# Mutations in a nanobody designed against a DUF3892 domain-containing protein

The target was a DUF3892 domain-containing protein from Corynebacterium phocae.

Target sequence: MHMKNMTGNTTNWAADLIEGDTQQGRIVSIQRPEGHLVRAKIGGKTHEMTSEKGQAFNMDTITDWVRTLPAQ

Starting nanobody, numbered sequentially rather than by an antibody scheme: QVQLVETGGGLVQAGGSLRLSCAASGNILSLFPVGWFRQAPGKQRELVAAISTNGRTKYADSVKGRFTISRDNTKGSVYLQMNSLKPEDTAVYYCAAYLGSGFDTDADYWGRGTQVTVSS

The two are predicted to dock like this:
């Protein structure tokens, strides 16, 4: 699964989650002082990872995490 | 969590107007499709109006022609303009955001609500 159609800025963004030609869901990434929230919704299921306070995931970490998410 | 805050509720006479506003910290609301819902005492919560990230709108039949949903993505705000208000519009109004790409699933983030009371 991969991300497409990203909107927002480097700090706060959203993207479509794609498998082949099919949109499977959507992901949002929100950087906050209390931690970086990354949340994906796929087929009504929510998947989440959060960082420690004051930390942020790099894009490679998020991309690798997205590859582990189950398609619907 | 994404926290939504509604403002602009209050008491108004029938035939009057109110404008509700919804925002989230960090101006992140522009990332989401947004809906306005309402719930009157003893009734189920109902969708009033919704707006997509690119500005497409949807309305409940009971409010068409009287209510207008809009968004300002520069400010990250969503508005509900309510004109020609009736006592039947009395409810708690909720702003809600959808993590998915449309309005066909349940909303994922909810505000605390704002009371709108329309007196005769």
């Amino acid at each position: 699964m991969h991300m497409k159609n990203m909107t927002g800025n480097t700090t706060n963004w959203a993207a479509d989650l794609i498998e082949g030609d099919t949109q499977q869901g959507r992901i949002v990434s929100i950087q906050r002082p209390e931690g970086h929230l990354v949340r994906a919704k796929i087929g009504g299921k929510t998947h989440e990872m959060t960082s420690e306070k004051g930390q942020a995931f790099n894009m490679d970490t998020i991309t690798d995490w997205v590859r582990t998410l189950p398609a619907q | 969590q994404v926290q939504l805050v509604e403002t602009g509720g209050g008491l108004v006479q029938a035939g009057g107007s109110l404008r509700l506003s919804c925002a989230a910290s960090g101006n992140i609301l522009s990332l989401f499709p947004v809906g306005w819902f309402r719930q009157a005492p003893g009734k189920q919560r109902e969708l009033v109006a919704a707006i997509s990230t690119n500005g497409r709108t949807k309305y409940a039949d009971s409010v068409k022609g009287r209510f207008t949903i809009s968004r300002d993505n520069t400010k990250g705000s969503v508005y509900l303009q309510m004109n020609s208000l009736k006592p039947e519009d009395t409810a708690v109004y909720y702003c809600a955001a959808y993590l998915g790409s449309g309005f066909d699933t349940d909303a994922d983030y909810w505000g605390r609500g704002t009371q709108v009371t329309v007196s005769s």

All structures and binding outcomes described here were predicted, not measured.

## T105S

In the T105S variant, the predicted interaction with the target was preserved. Threonine at this CDR3 position only grazed target K41, and serine did the same, suggesting that the methyl group contributed little. The starting design remained the parent.

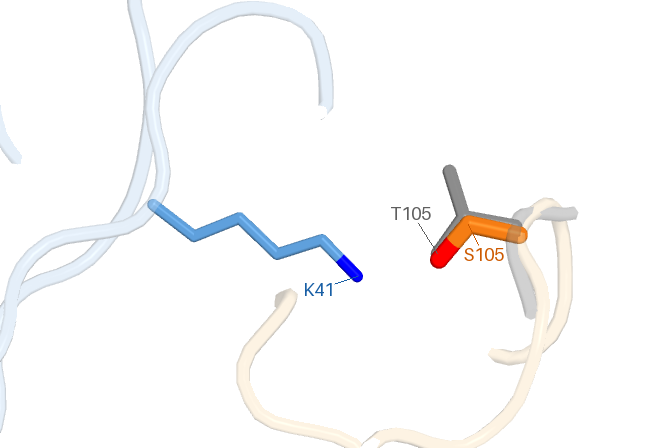
T105S beside target K41, with the old side chain in gray, the new one in orange and the target residue in blue. The close-ups each come from a single predicted structure, whose polar contacts are dashed; the description keeps to bonds found in a majority of the models.

## D108N

D108N gave a far looser predicted binder than the parent and was discarded. In CDR3, D108 had rested against target K41 and formed a salt bridge with it, whereas the variant could not be placed reliably on the target. Asparagine is similar in size but neutral, which pointed to the lost charge as the cause.

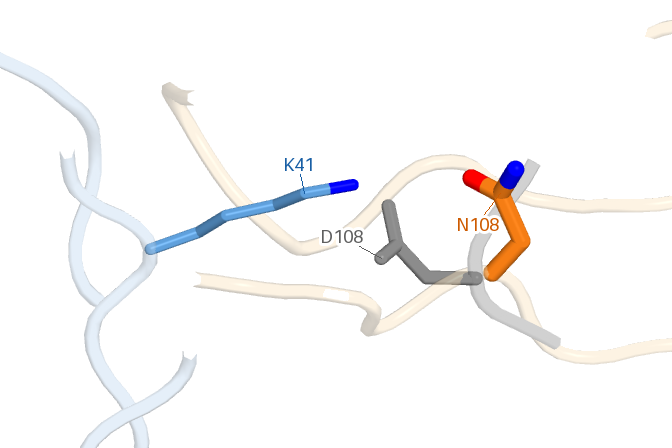
D108N overlaid on the parent's pose, with target K41.

## L31H

For the binder carrying L31H, the computed association was strongly disfavored relative to the parent. L31, in CDR1, had packed against target N12 and W13 and made a backbone hydrogen bond to target R26. Histidine left the binding mode uncertain, perhaps because a polar ring could not reproduce that aliphatic packing. Leucine was retained.

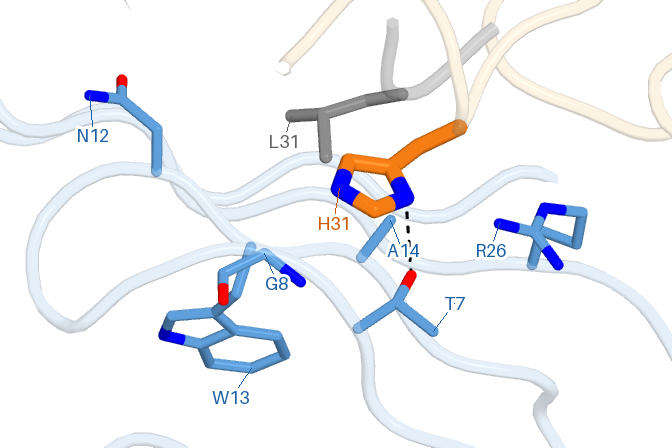
L31H with target T7, G8, N12, W13, A14 and R26.

## I28E

In the I28E variant, the predicted interaction was greatly strengthened. Isoleucine at this CDR1 position had touched target N12 and I30. Glutamate gave up N12, kept I30 and formed a salt bridge with target R32, a charge pairing that probably drove the gain. Binder L31 and F32 also came to pack against target I30, and framework residue Q1 gained a backbone hydrogen bond to target R32. This variant became the parent.

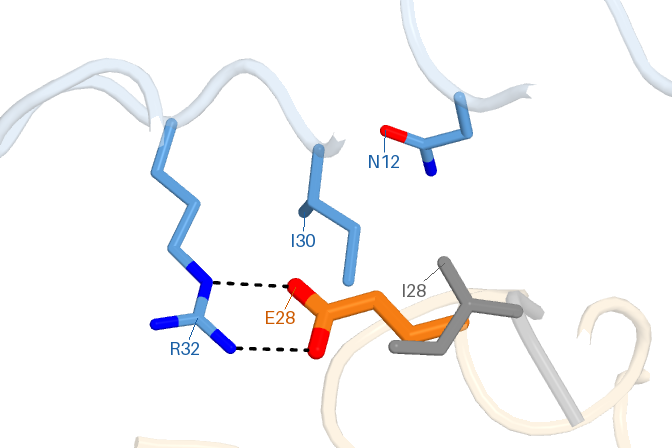
I28E with target N12, I30 and R32.

## D106E

D106E produced a binder predicted to be about as tight as the parent, and was not adopted. Both residues at this CDR3 position made a backbone hydrogen bond to target K41, a contact apparently insensitive to the extra methylene.

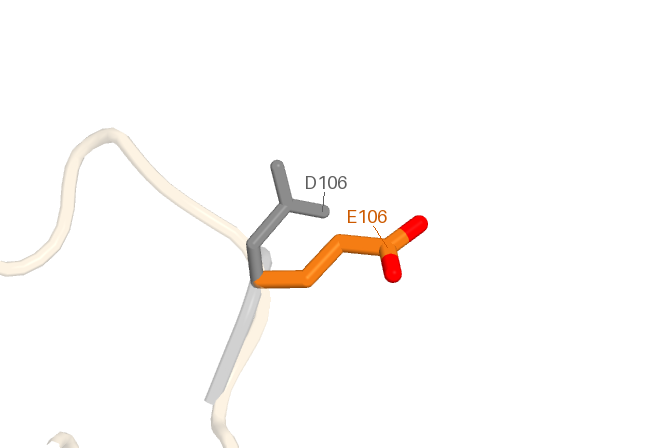
D106E, with no target residue near enough to be drawn.

## L31N

With L31N, the modelled association was heavily disfavored, and the parent was kept. Leucine had by now packed against target N12, W13 and I30, but asparagine yielded no dependable complex. As with histidine, a polar side chain seemed a poor substitute for hydrophobic packing.

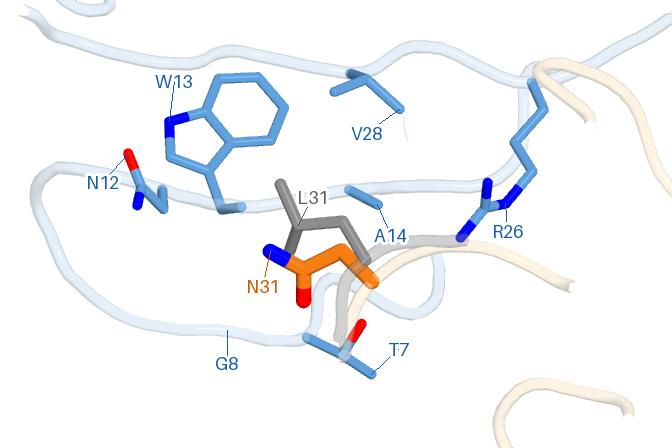
L31N overlaid on the parent's pose, with target residues including N12, W13 and R26.

## L31R

In the L31R variant, the predicted interaction was severely weakened. No convincing pose emerged, and leucine again stayed. Arginine probably disrupted the same packing, and may also have been repelled by nearby target R26.

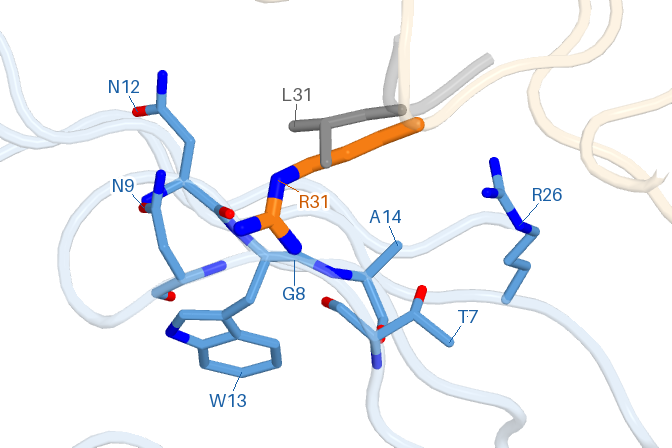
L31R overlaid on the parent's pose, with target residues including N12, W13, A14 and R26.

## Y109M

Y109M resulted in a binder expected to be much looser than the parent, and was dropped. Y109, in CDR3, had hydrogen-bonded to target R39. Methionine has neither the hydroxyl nor the ring that positions it, which may explain why the variant had no well-defined placement.

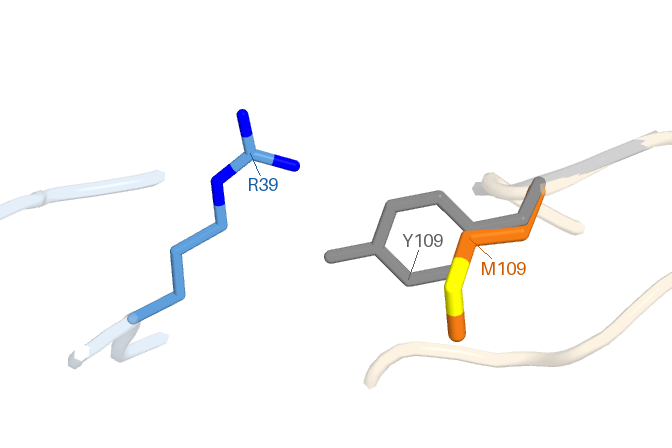
Y109M overlaid on the parent's pose, with target R39.

## G102E

For the binder carrying G102E, the predicted association was favored over that of the parent. Neither residue at this CDR3 position touched the target consistently, so the contacts did not explain the gain. Reduced loop flexibility or longer-range attraction to the target's basic residues remained possibilities. The variant, carrying both I28E and G102E, became the parent.

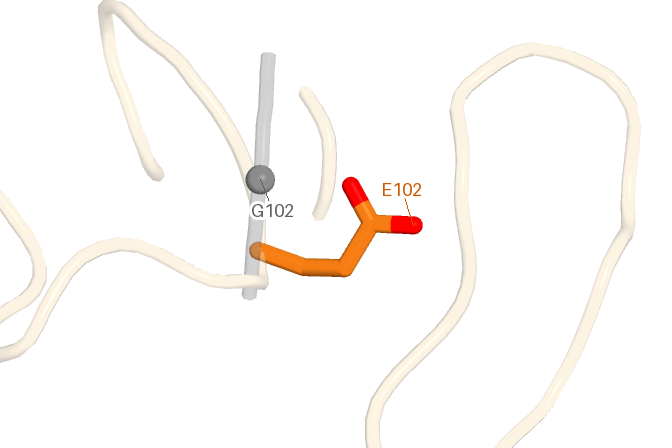
G102E, with no target residue near enough to be drawn.

## E28V

In the E28V variant, the computed interaction was greatly weakened. Valine lay against target N12 and I30 but could not replace the salt bridge to target R32, and binder L31 lost its contact with target I30. Packing alone appeared insufficient here, and glutamate was retained.

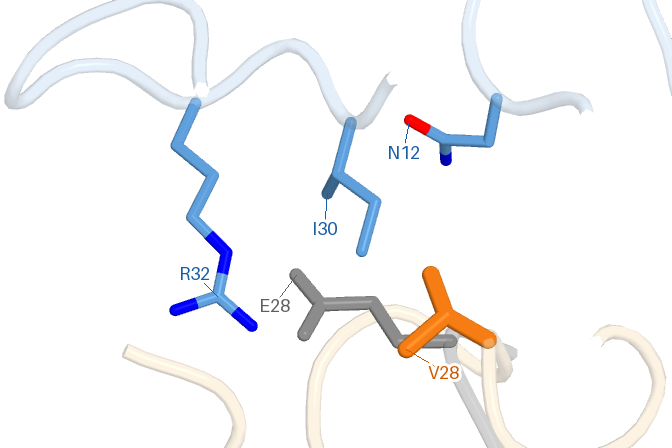
E28V with target N12, I30 and R32.

## L99E

L99E gave a far looser predicted binder and was rejected. In CDR3, L99 had packed against target V28, R39 and K41, with a backbone hydrogen bond to target R26. Glutamate formed a salt bridge with R39 and still touched K41, but lost the V28 and R26 contacts. The new charge pair apparently could not compensate for removing a hydrophobic side chain from among the valine and the aliphatic stems of the basic residues.

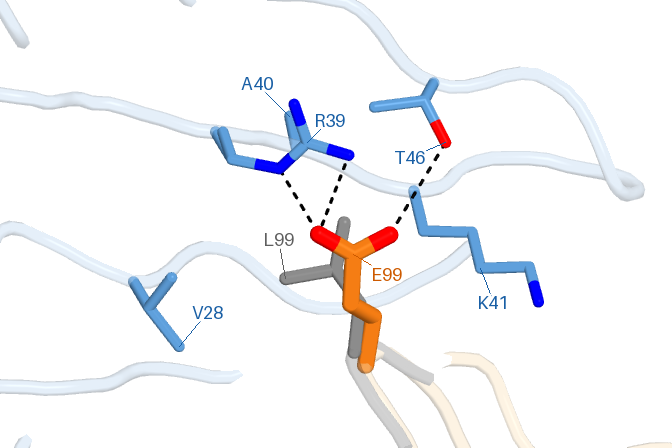
L99E with target V28, R39, A40, K41 and T46.

## D108R

With D108R, the predicted association was strongly disfavored, and the parent was unchanged. The mutation replaced the acidic partner of target K41 with a positive charge, and the complex could not be modelled with confidence. Repulsion may have contributed, although D108N suggested that losing the salt bridge was enough.

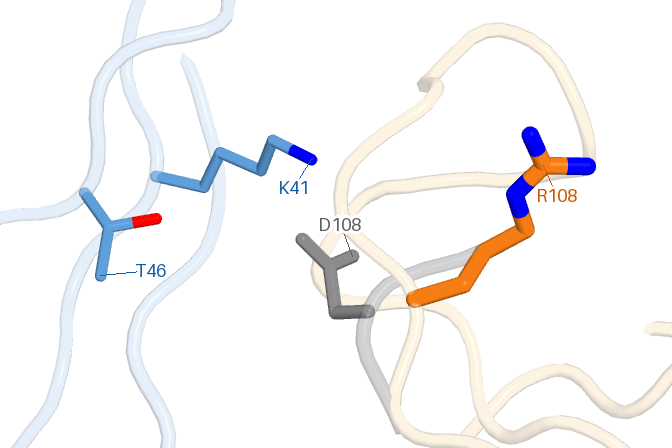
D108R overlaid on the parent's pose, with target K41 and T46.

## D104L

In the D104L variant, the predicted interaction was weakened. In the parent, this CDR3 aspartate formed a second salt bridge to target K41, whereas leucine made no persistent contact. The penalty was smaller than those at position 108, consistent with a supporting role for D104. The mutation was not kept.

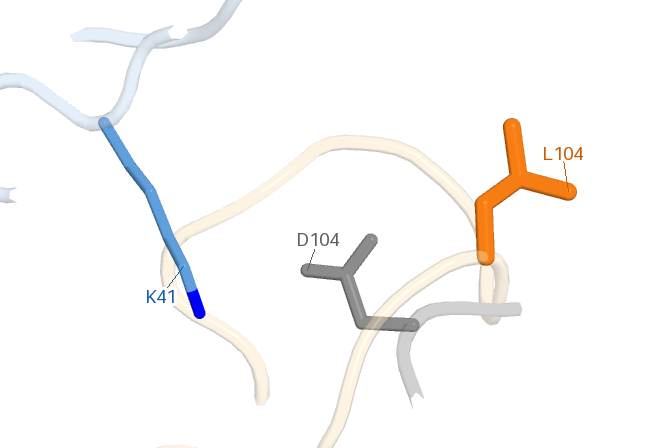
D104L with target K41.

## Y109F

Y109F produced a binder computed to be much looser than the parent. Phenylalanine packed against target L37 and R39 but lost the hydrogen bond to R39. Binder L31 also lost its contact with target I30, and binder L99 its backbone hydrogen bond to target R26. A new hydrogen bond between binder S25 and target R32, and a backbone one between binder D108 and target R39, did not compensate. Together with Y109M, this implicated the hydroxyl group, and tyrosine stayed.

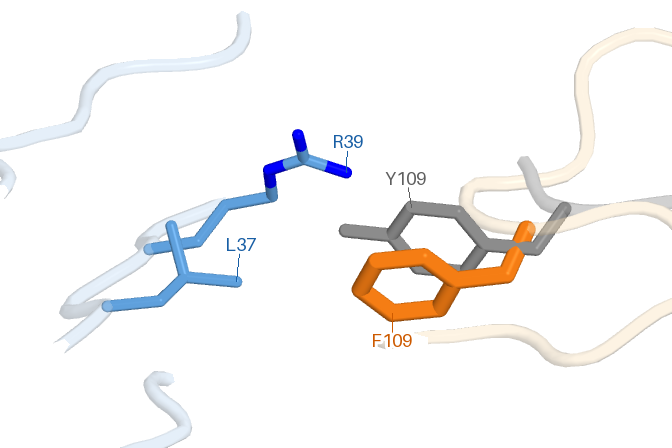
Y109F with target L37 and R39.

## D108W

For the binder carrying D108W, the modelled association was heavily disfavored, and the variant was set aside. No reliable binding mode was found. Tryptophan cannot form the salt bridge to target K41, and its bulk may have been a further obstacle.

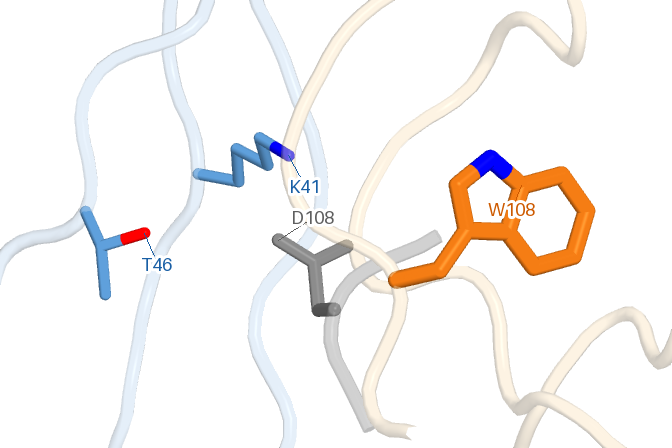
D108W overlaid on the parent's pose, with target K41 and T46.

## D108K

In the D108K variant, the predicted interaction was severely weakened. Lysine would have faced the like charge of target K41, and the pose was again uncertain. Every replacement tried here had removed the carboxylate, the likeliest common cause. Aspartate was retained.

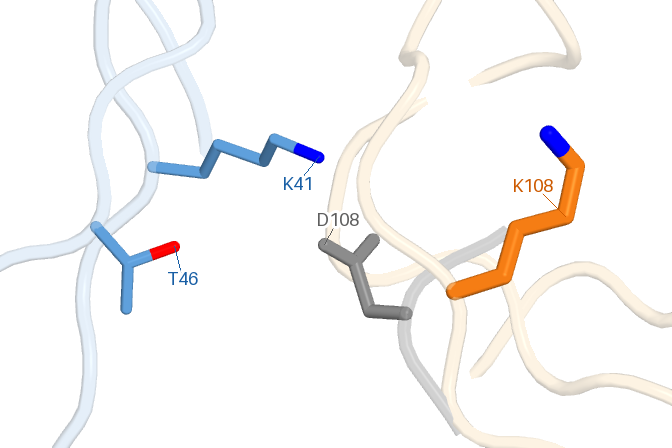
D108K overlaid on the parent's pose, with target K41 and T46.

## E28I

E28I, a return to the starting residue, gave a far looser predicted binder than the parent and was not adopted. Isoleucine kept target I30 and regained N12, but lost the salt bridge to R32. The backbone hydrogen bond between binder Q1 and target R32 also disappeared, as did the packing of binder L31 and F32 against target I30. This mirrored I28E, indicating that glutamate still mattered with G102E present.

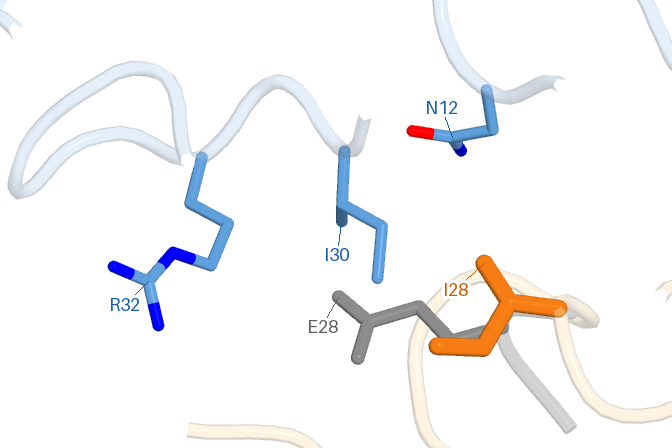
E28I with target N12, I30 and R32.

## The design carrying I28E and G102E

The best design combined I28E and G102E. Its interface was modelled with confidence, and it was predicted to bind far better than the starting nanobody.

Final sequence: QVQLVETGGGLVQAGGSLRLSCAASGNELSLFPVGWFRQAPGKQRELVAAISTNGRTKYADSVKGRFTISRDNTKGSVYLQMNSLKPEDTAVYYCAAYLGSEFDTDADYWGRGTQVTVSS

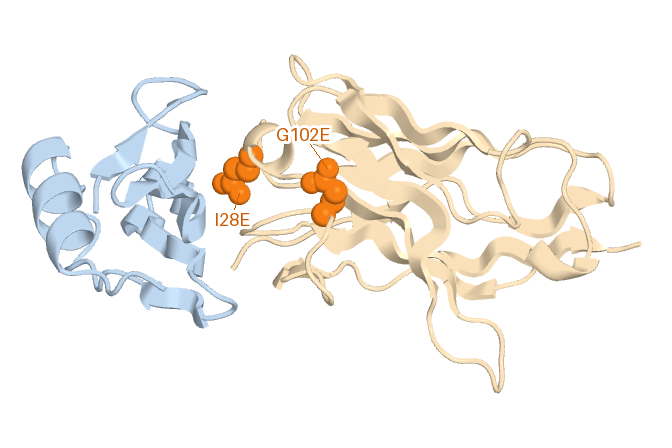
The whole final complex, with the target in pale blue, the binder in pale orange and the side chains that differ from the start as orange spheres.

## What the predictions favored

The predictions favored acidic side chains paired with the target's basic strand residues: binder E28 with target R32, and binder D108, supported by D104, with target K41. Tyrosine was preferred at binder position 109, apparently for its hydrogen bond to target R39. Glutamate was also favored over glycine at position 102, without a direct contact to explain it.

Hydrophobic packing complemented these polar contacts. In the final model, binder L31 lay against target N12, W13, A14 and I30, and binder L99 against target V28, R39 and K41, with both making backbone hydrogen bonds to target R26. Binder F32, which was never varied, packed against target V28 and I30.

The conservative mutations T105S and D106E were tolerated. The predictions argued against removing the negative charge at 28, 104 or 108, removing the hydroxyl at 109, or placing polar or charged side chains at 31 or 99, even where a new salt bridge could form.